# Side-chain edits in a nanobody designed against PncC

The target was PncC, a bacterial nicotinamide-nucleotide amidohydrolase. The modelled site spanned a strand carrying lysine, tyrosine and tryptophan, along with neighbouring helix and loop residues.

Target sequence: MWKNIYTLSVAESCTGGLVQKLITDIPGSSNSFLGGVIAYSNALKKNLLNVSDTVLETEGAVSETCALQMAEGIKSLTKSTCSISITGIAGPDGGTAEKPVGTVCFGFIAAEKYWSKKQFFTGDREIIRIKAADFAILSLIQHLQGRNDN

Starting nanobody (VHH): QVQLVESGGSLVQPGGSLRLSCAASGRTDSIFMMGWFRQAPGKEREFVAAIVFAINKTNYADSAKGRFTLSRDNTKNTVYLQMNSLKPDDTAVYYCAADLSGYGVSAAEDYDYWGQGTQVTVSS

Computed backbone of the complex, before any changes:
């Protein structure tokens, strides 16, 4: 699955550790997965992951900018070559017209490749969290197997 | 949807300094990263430096490290390339580029928008 030259760290919020659990379910994951954090509060996003006050106050914790800052923060903290971050609104409460329940933002870093995604998932709280975790892992796997350009 | 205008290209002596500017207009709130490429006659366009906006992370080609500094005006959609210790090999047209979607920073194919270029000539 992973080549020994890549290492991975993860910063989660709404998924509550589910991404890291799914990664560690894979036998041999300790060869590449270094660990991560659950930065569930804005204070931890700031203090552990160096998410800026400006981003939290303007774009909010559920934003592609915050997600990318979380991914950079965990990568720096762990010295990994790759990172994933997840921040979103799993519900049932917490949505707005602009960011309804099911809105999830992702940050990804792989060496010198940087990208973010914003997705909308349907379902209850548990289904949204599962879909978000699957999306995060699948997105990184697809990148590491090469761009799907054929 | 994004327009890029470079400025600051000039004739300069070896060892000299020059500062290039790139001003972005249009859908500037959607810019993920901006960078500089250069193209000498008869050569392929090559990466010089880029900055990922969300994390303020700069990346440099090996040829630029230690001599060039990329910076961004946080209140404007303008990036600057400060070029010091210029060499004849730095002679090229310098292009500003922007990308809205992210991914790699060093390949020209990663960038959606391009300026018209500004000529830098390093000669005595």
């Amino acid at each position: 699955m992973w080549k020994n030259i890549y290492t991975l760290s993860v910063a989660e919020s709404c998924t509550g550790g589910l991404v890291q659990k799914l990664i560690t379910d894979i036998p041999g994951s300790s060869n590449s997965f270094l660990g991560g954090v659950i930065a569930y509060s804005n204070a931890l996003k700031k203090n552990l992951l160096n998410v800026s006050d400006t981003v939290l106050e303007t774009e909010g914790a559920v934003s592609e900018t915050c997600a990318l800052q979380m991914a950079e923060g965990i990568k720096s903290l762990t010295k990994s070559t790759c990172s994933i971050s997840i921040t979103g609104i799993a519900g049932p409460d917490g949505g707005t017209a602009e960011k309804p329940v099911g809105t999830v933002c992702f940050g990804f870093i792989a060496a010198e490749k940087y990208w973010s995604k914003k997705q909308f998932f349907t379902g209850d709280r548990e289904i949204i969290r599962i879909k978000a975790a699957d999306f995060a892992i699948l997105s990184l796997i697809q990148h590491l197997q090469g761009r799907n350009d054929n | 949807q994004v327009q890029l205008v470079e400025s600051g290209g000039s004739l300069v002596q070896p060892g000299g300094s020059l500062r290039l500017s790139c001003a972005a207009s249009g859908r500037t709130d959607s810019i993920f990263m901006m960078g500089w490429f250069r193209q000498a006659p008869g050569k392929e366009r090559e990466f010089v430096a880029a900055i990922v906006f969300a994390i303020n992370k700069t990346n440099y080609a090996d040829s630029a490290k230690g001599r060039f500094t990329l910076s961004r005006d946080n209140t404007k959609n303008t990036v600057y390339l400060q070029m010091n210790s210029l060499k004849p090999d730095d002679t090229a047209v310098y292009y500003c580029a922007a990308d809205l979607s992210g991914y790699g920073v060093s390949a020209a194919e990663d960038y959606d928008y391009w300026g018209q270029g500004t000529q830098v000539t390093v000669s005595s």

Residues are numbered sequentially along each chain, not by an antibody scheme, and all edits were in the binder. Every structure and outcome was computed, and nothing was measured in the laboratory. Each design was made from, and compared with, the running best, initially the starting nanobody.

1. A54S, in CDR2, sharply reduced predicted binding. A54 had rested against target T65 and L68, with its backbone hydrogen-bonded to target Q69. The variant could not be placed reliably, perhaps because this snug spot accommodates a methyl group better than a hydroxyl that needs a partner.

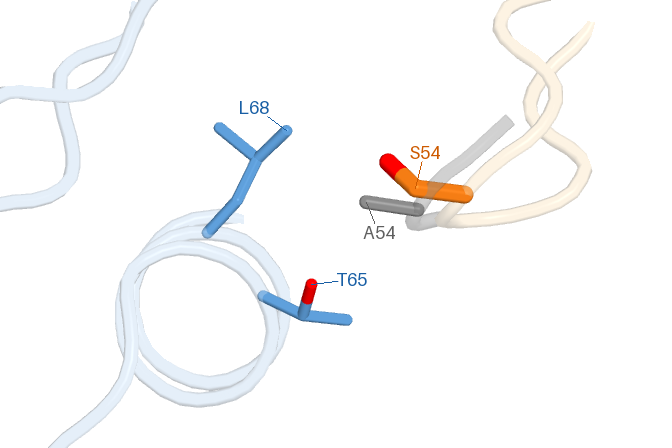
A54S with target T65 and L68; close-ups show the old side chain in gray, the new one in orange and target residues in blue. Here and below, any dashes link polar atoms that lie close in one sampled model; only those that persist from model to model count as bonds in the text.

2. With F32W/S101V, predicted affinity was far lower. F32, in CDR1, had lain against target L68, Y114 and W115, whereas S101, in CDR3, had no lasting contact. No dependable complex emerged. The larger indole may have crowded this hydrophobic patch, but the edits were not separated.

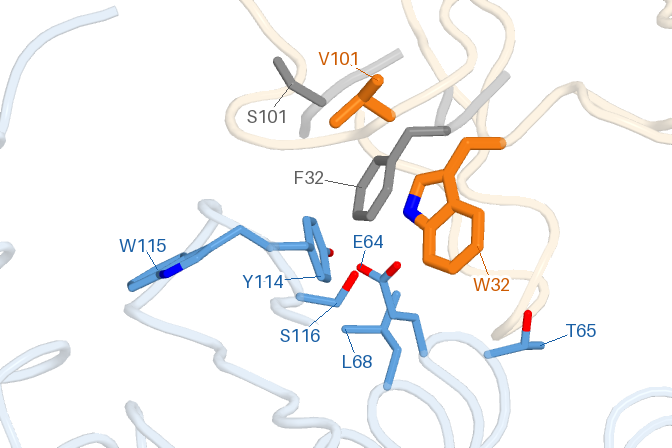
F32W/S101V with target E64, T65, L68, Y114, W115 and S116.

3. Predicted affinity fell steeply with N59S/G102A. N59, in CDR2, had only grazed target E112 and Y114, and G102, in CDR3, had grazed target Y114. Such light contacts did not explain why the binding mode became uncertain, although the loop may need the flexibility of glycine.

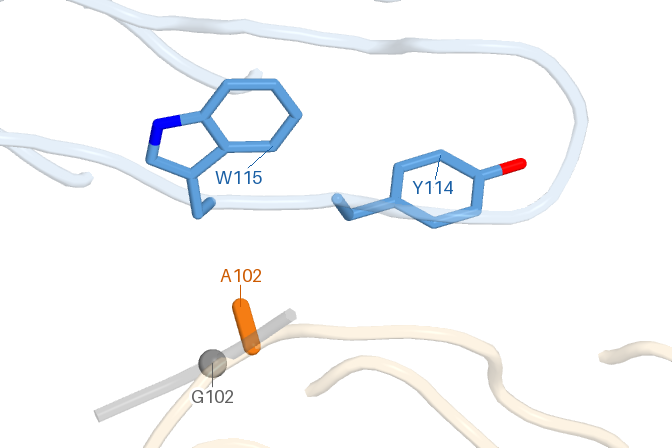
G102A with target Y114 and W115.

4. Y103D, in CDR3, greatly reduced predicted binding. The tyrosine had packed against target K113, W115 and H143, hydrogen-bonded to H143 and paired its backbone with target Y114. The variant had no reliable placement. A short, charged aspartate probably could not replace the broad surface of the ring.

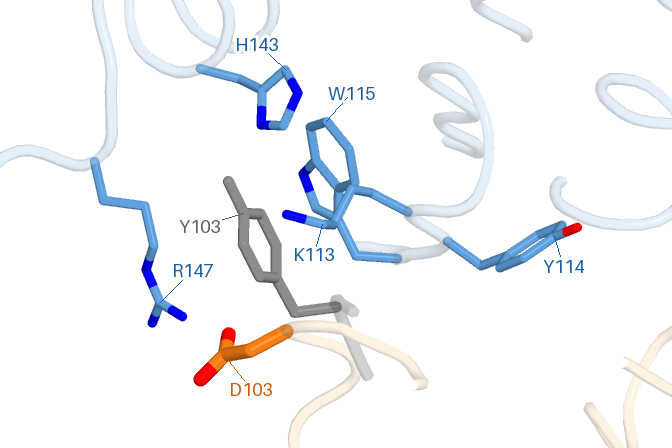
Y103D laid onto the earlier design's pose, with target K113, Y114, W115, H143 and R147.

5. V105I, also in CDR3, gave much lower predicted affinity. The valine had leaned on target Y114, and the isoleucine variant did not dock convincingly. Because both side chains are hydrophobic and β-branched, the extra carbon may have been difficult to accommodate.

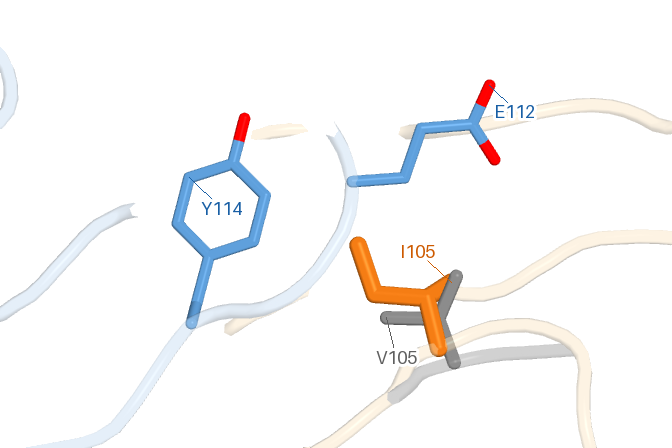
V105I with target E112 and Y114.

6. S101E improved predicted binding and became the running best. Neither serine nor glutamate kept a steady contact with the target, so any benefit was presumably indirect, perhaps through the shape or charge of CDR3.

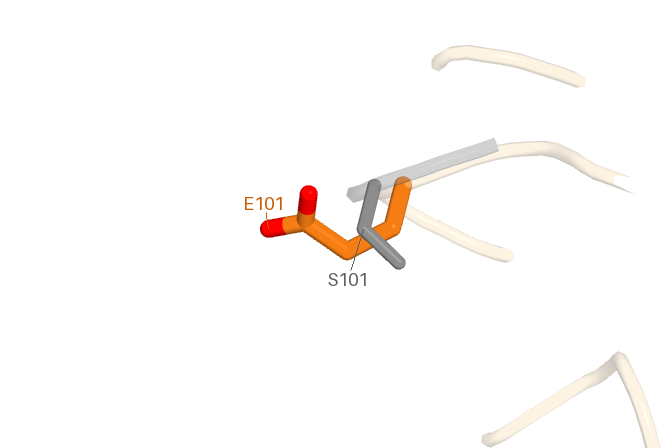
S101E, with no target residue close enough to be drawn.

7. Predicted affinity fell with V105I/S106I, which was not retained. In the running best, target E112 formed hydrogen bonds with both the V105 backbone and S106. I105 still touched target Y114 and I106 lay against target E112, but both bonds were gone. Replacing a hydroxyl with hydrocarbon beside an acidic residue was plausibly costly, although V105I had already been unfavorable alone.

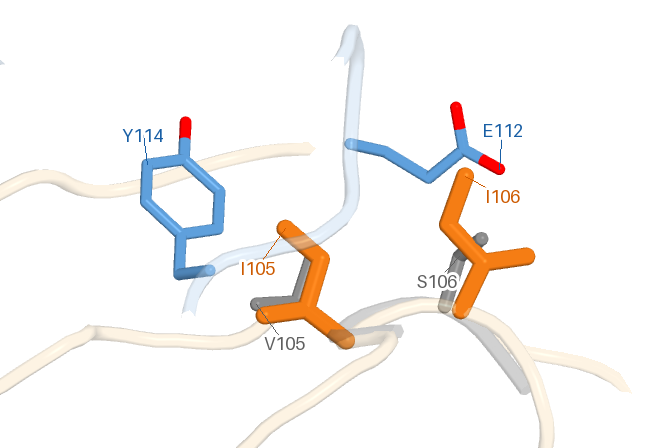
V105I/S106I with target E112 and Y114.

8. K57R, in CDR2, lowered predicted affinity. Arginine preserved the lysine's salt bridge with target E72 and added packing against target Y114, but it also brought positive charge close to target K75. That repulsion may have outweighed the added contact.

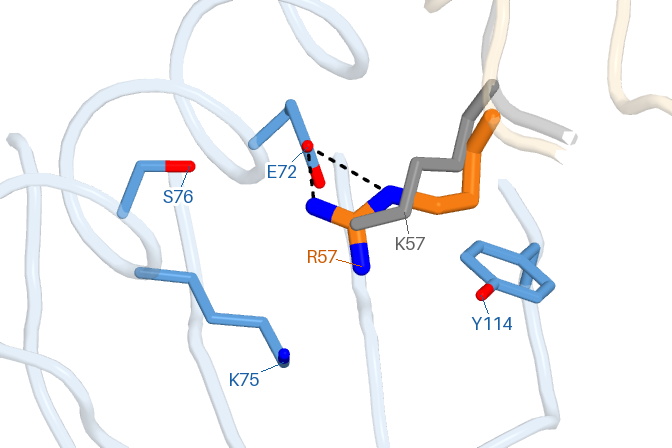
K57R with target E72, K75, S76 and Y114.

9. Predicted affinity rose with T58V/G104S, and both edits joined S101E in the running best. Position 58, in CDR2, had no persistent target contact before or after. In CDR3, G104 had merely brushed target E112 and K113, whereas S104 packed against K113. This contact offered a possible explanation, but neither edit was tested alone.

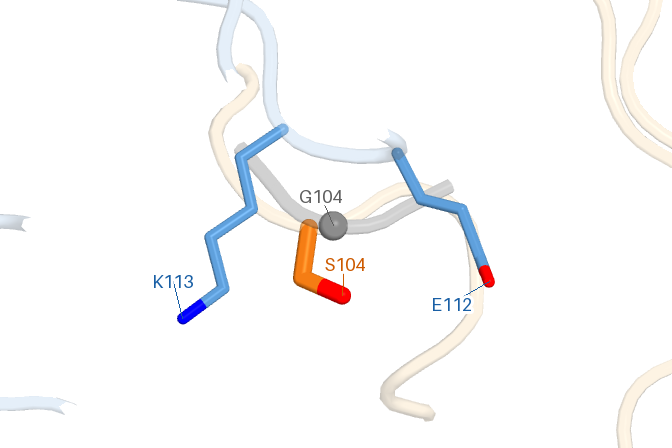
G104S with target E112 and K113.

10. G102P/S106D strongly reduced predicted binding. G102 had skimmed target Y114 and S106 had hydrogen-bonded to target E112, but the variant's position on the target was unresolved. Proline could have distorted the loop, aspartate could have repelled E112, or both.

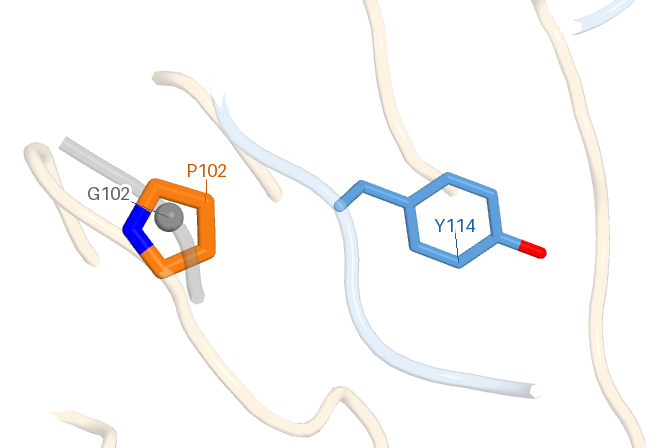
G102P with target Y114.

11. N59D/Y103F left predicted binding essentially unchanged and was not carried forward. D59 kept the hydrogen bond that N59 made to target Y114 in the running best. F103 preserved the packing against target K113, W115 and H143 and the backbone pairing with Y114. Elsewhere, binder K57 gained a hydrogen bond to target Y114, while binder S104 lost its packing on target K113. The hydroxyl at position 103 thus appeared dispensable, at least in this combination.

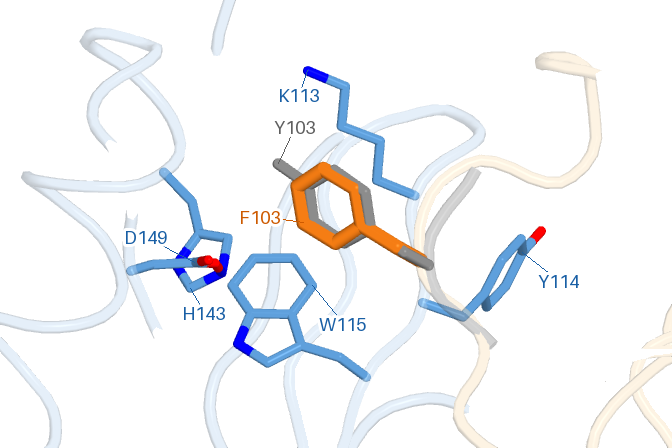
Y103F with target K113, Y114, W115, H143 and D149.

12. Predicted affinity was much lower for F32L/N59V. L32 kept the contact with target L68 but lost that with target Y114, and V59 could not supply the side-chain hydrogen bond to Y114. Although binder A54 gained contact with target T65, binder Y103 lost its packing on target K113 and H143, and binder V105 lost its backbone bond to target E112. Weakening the hold on Y114 at two positions may have loosened CDR3 as well.

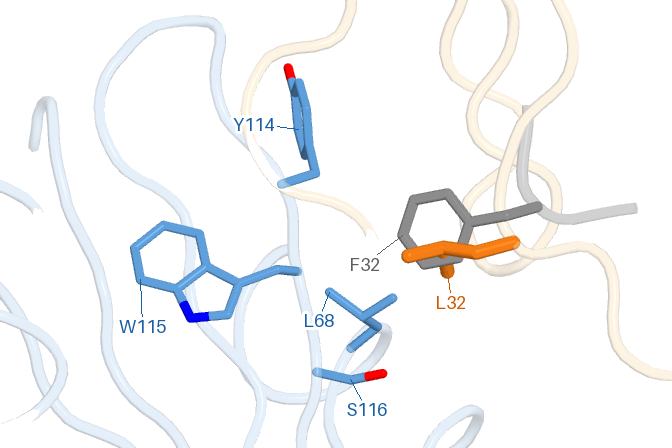
F32L with target L68, Y114, W115 and S116.

13. Y103N reduced predicted binding. Asparagine retained the backbone pairing with target Y114 and hydrogen-bonded to target K113, but gave up the ring's packing against target K113, W115 and H143. Binder F32 gained contact with target W115, and binder N59 lost its bond to target Y114. Together with the aspartate and phenylalanine variants, this suggested that aromatic surface mattered more here than side-chain hydrogen bonding.

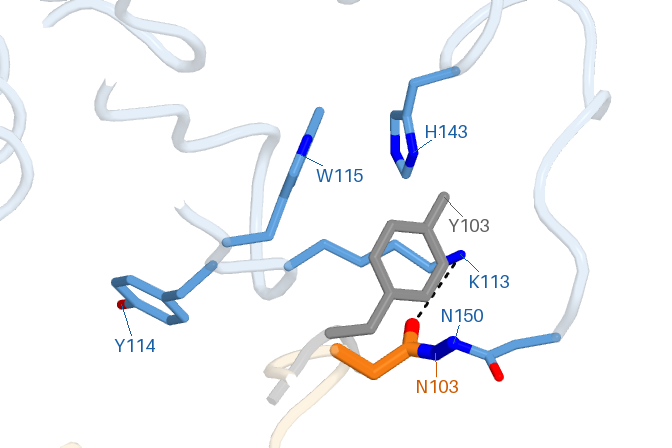
Y103N with target K113, Y114, W115, H143 and N150.

14. The reversion E101S left predicted binding about the same, so the running best kept E101. Again, neither residue engaged the target consistently. The earlier advantage of glutamate was not evident once T58V/G104S was present, and the contacts did not show why.

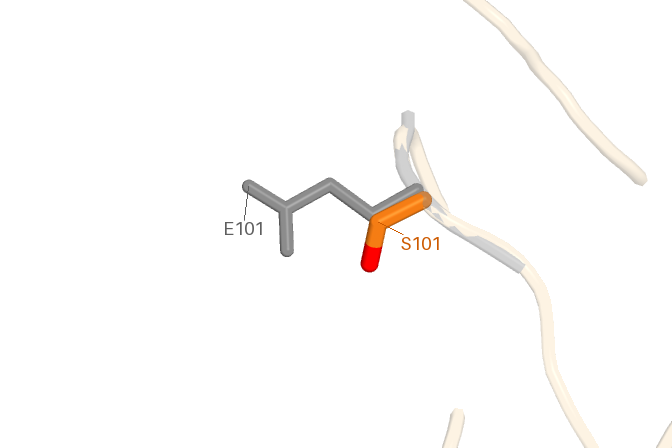
E101S, with no target residue close enough to be drawn.

15. With K57L/V105W, predicted affinity fell sharply. K57 had formed a salt bridge with target E72, V105 had packed and paired its backbone with target E112, and both had touched target Y114. No trustworthy complex was obtained. Leucine cannot form the salt bridge, and tryptophan was probably too bulky where even isoleucine had fared poorly, but their shares of the loss were unknown.

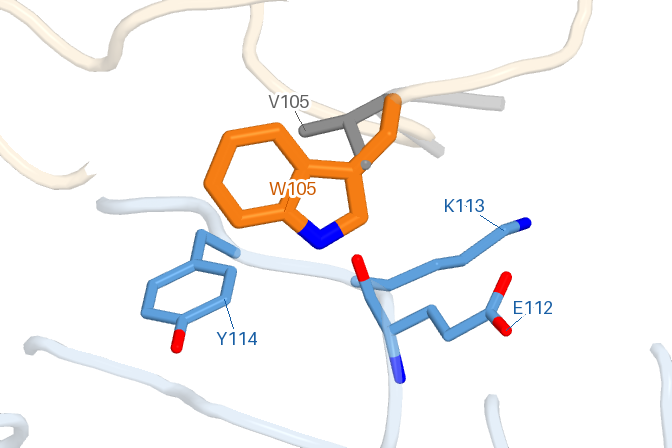
V105W with target E112, K113 and Y114.

16. D99S, in CDR3, gave higher predicted affinity and became the running best. Position 99 had no stable target contact as either residue. Elsewhere, binder F32 gained packing on target W115, binder A54 on target T65 and binder Y103 on target R147. Removing the carboxylate may have let the loops settle more closely onto the site.

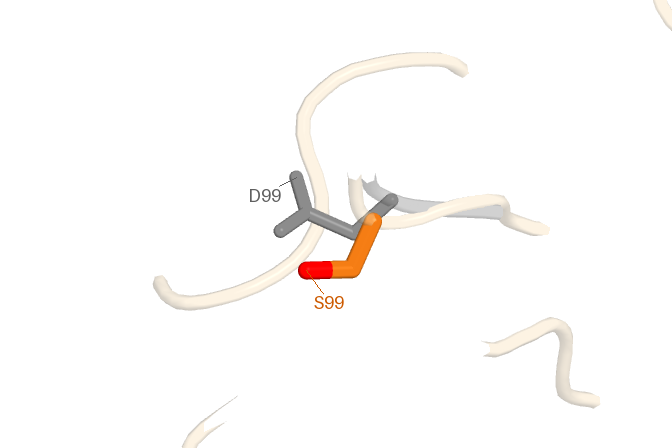
D99S, with no target residue close enough to be drawn.

The best design overall was design 16, which carried T58V/D99S/S101E/G104S and had a confidently modelled interface. Its predicted affinity was far higher than that of the starting nanobody.

Final sequence: QVQLVESGGSLVQPGGSLRLSCAASGRTDSIFMMGWFRQAPGKEREFVAAIVFAINKVNYADSAKGRFTLSRDNTKNTVYLQMNSLKPDDTAVYYCAASLEGYSVSAAEDYDYWGQGTQVTVSS

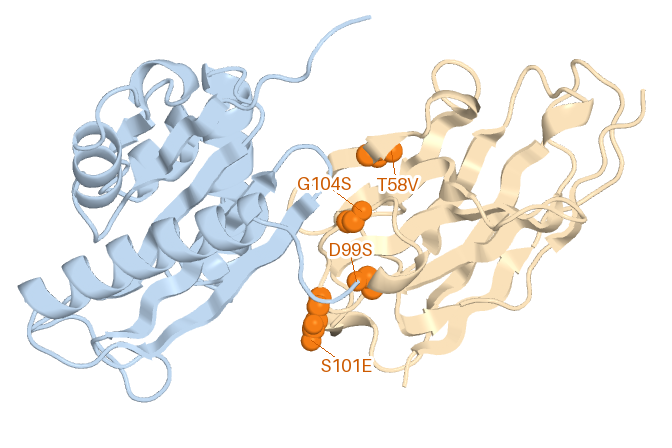
The whole final complex, with the target in pale blue, the binder in pale orange and side chains that differ from the start as orange spheres.

The predictions favored a binder built around target Y114, which was met by binder F32, V52, I55, K57, N59, Y103 and V105. They favored an aromatic ring at binder position 103, tyrosine or apparently phenylalanine, against target K113, W115 and H143. Phenylalanine at 32, alanine at 54 and valine at 105 were best left in place. The unedited binder I55 also covered target L68, Q69 and E72.

Around this core, the predictions favored lysine at binder position 57 for target E72, a hydrogen-bonding side chain at 59 for target Y114, and serine at 106 for target E112. Binder D110, never edited, formed a salt bridge with target R147 in the final model. The gains came from edits at the margin of the interface or away from it, with only S104 packing directly on the target.

Edits to avoid, according to the predictions, were small polar residues at 103, serine at 54, larger side chains at 105 and arginine at 57. Replacing F32, G102 or S106 was also disfavored, although those positions were only changed in paired edits.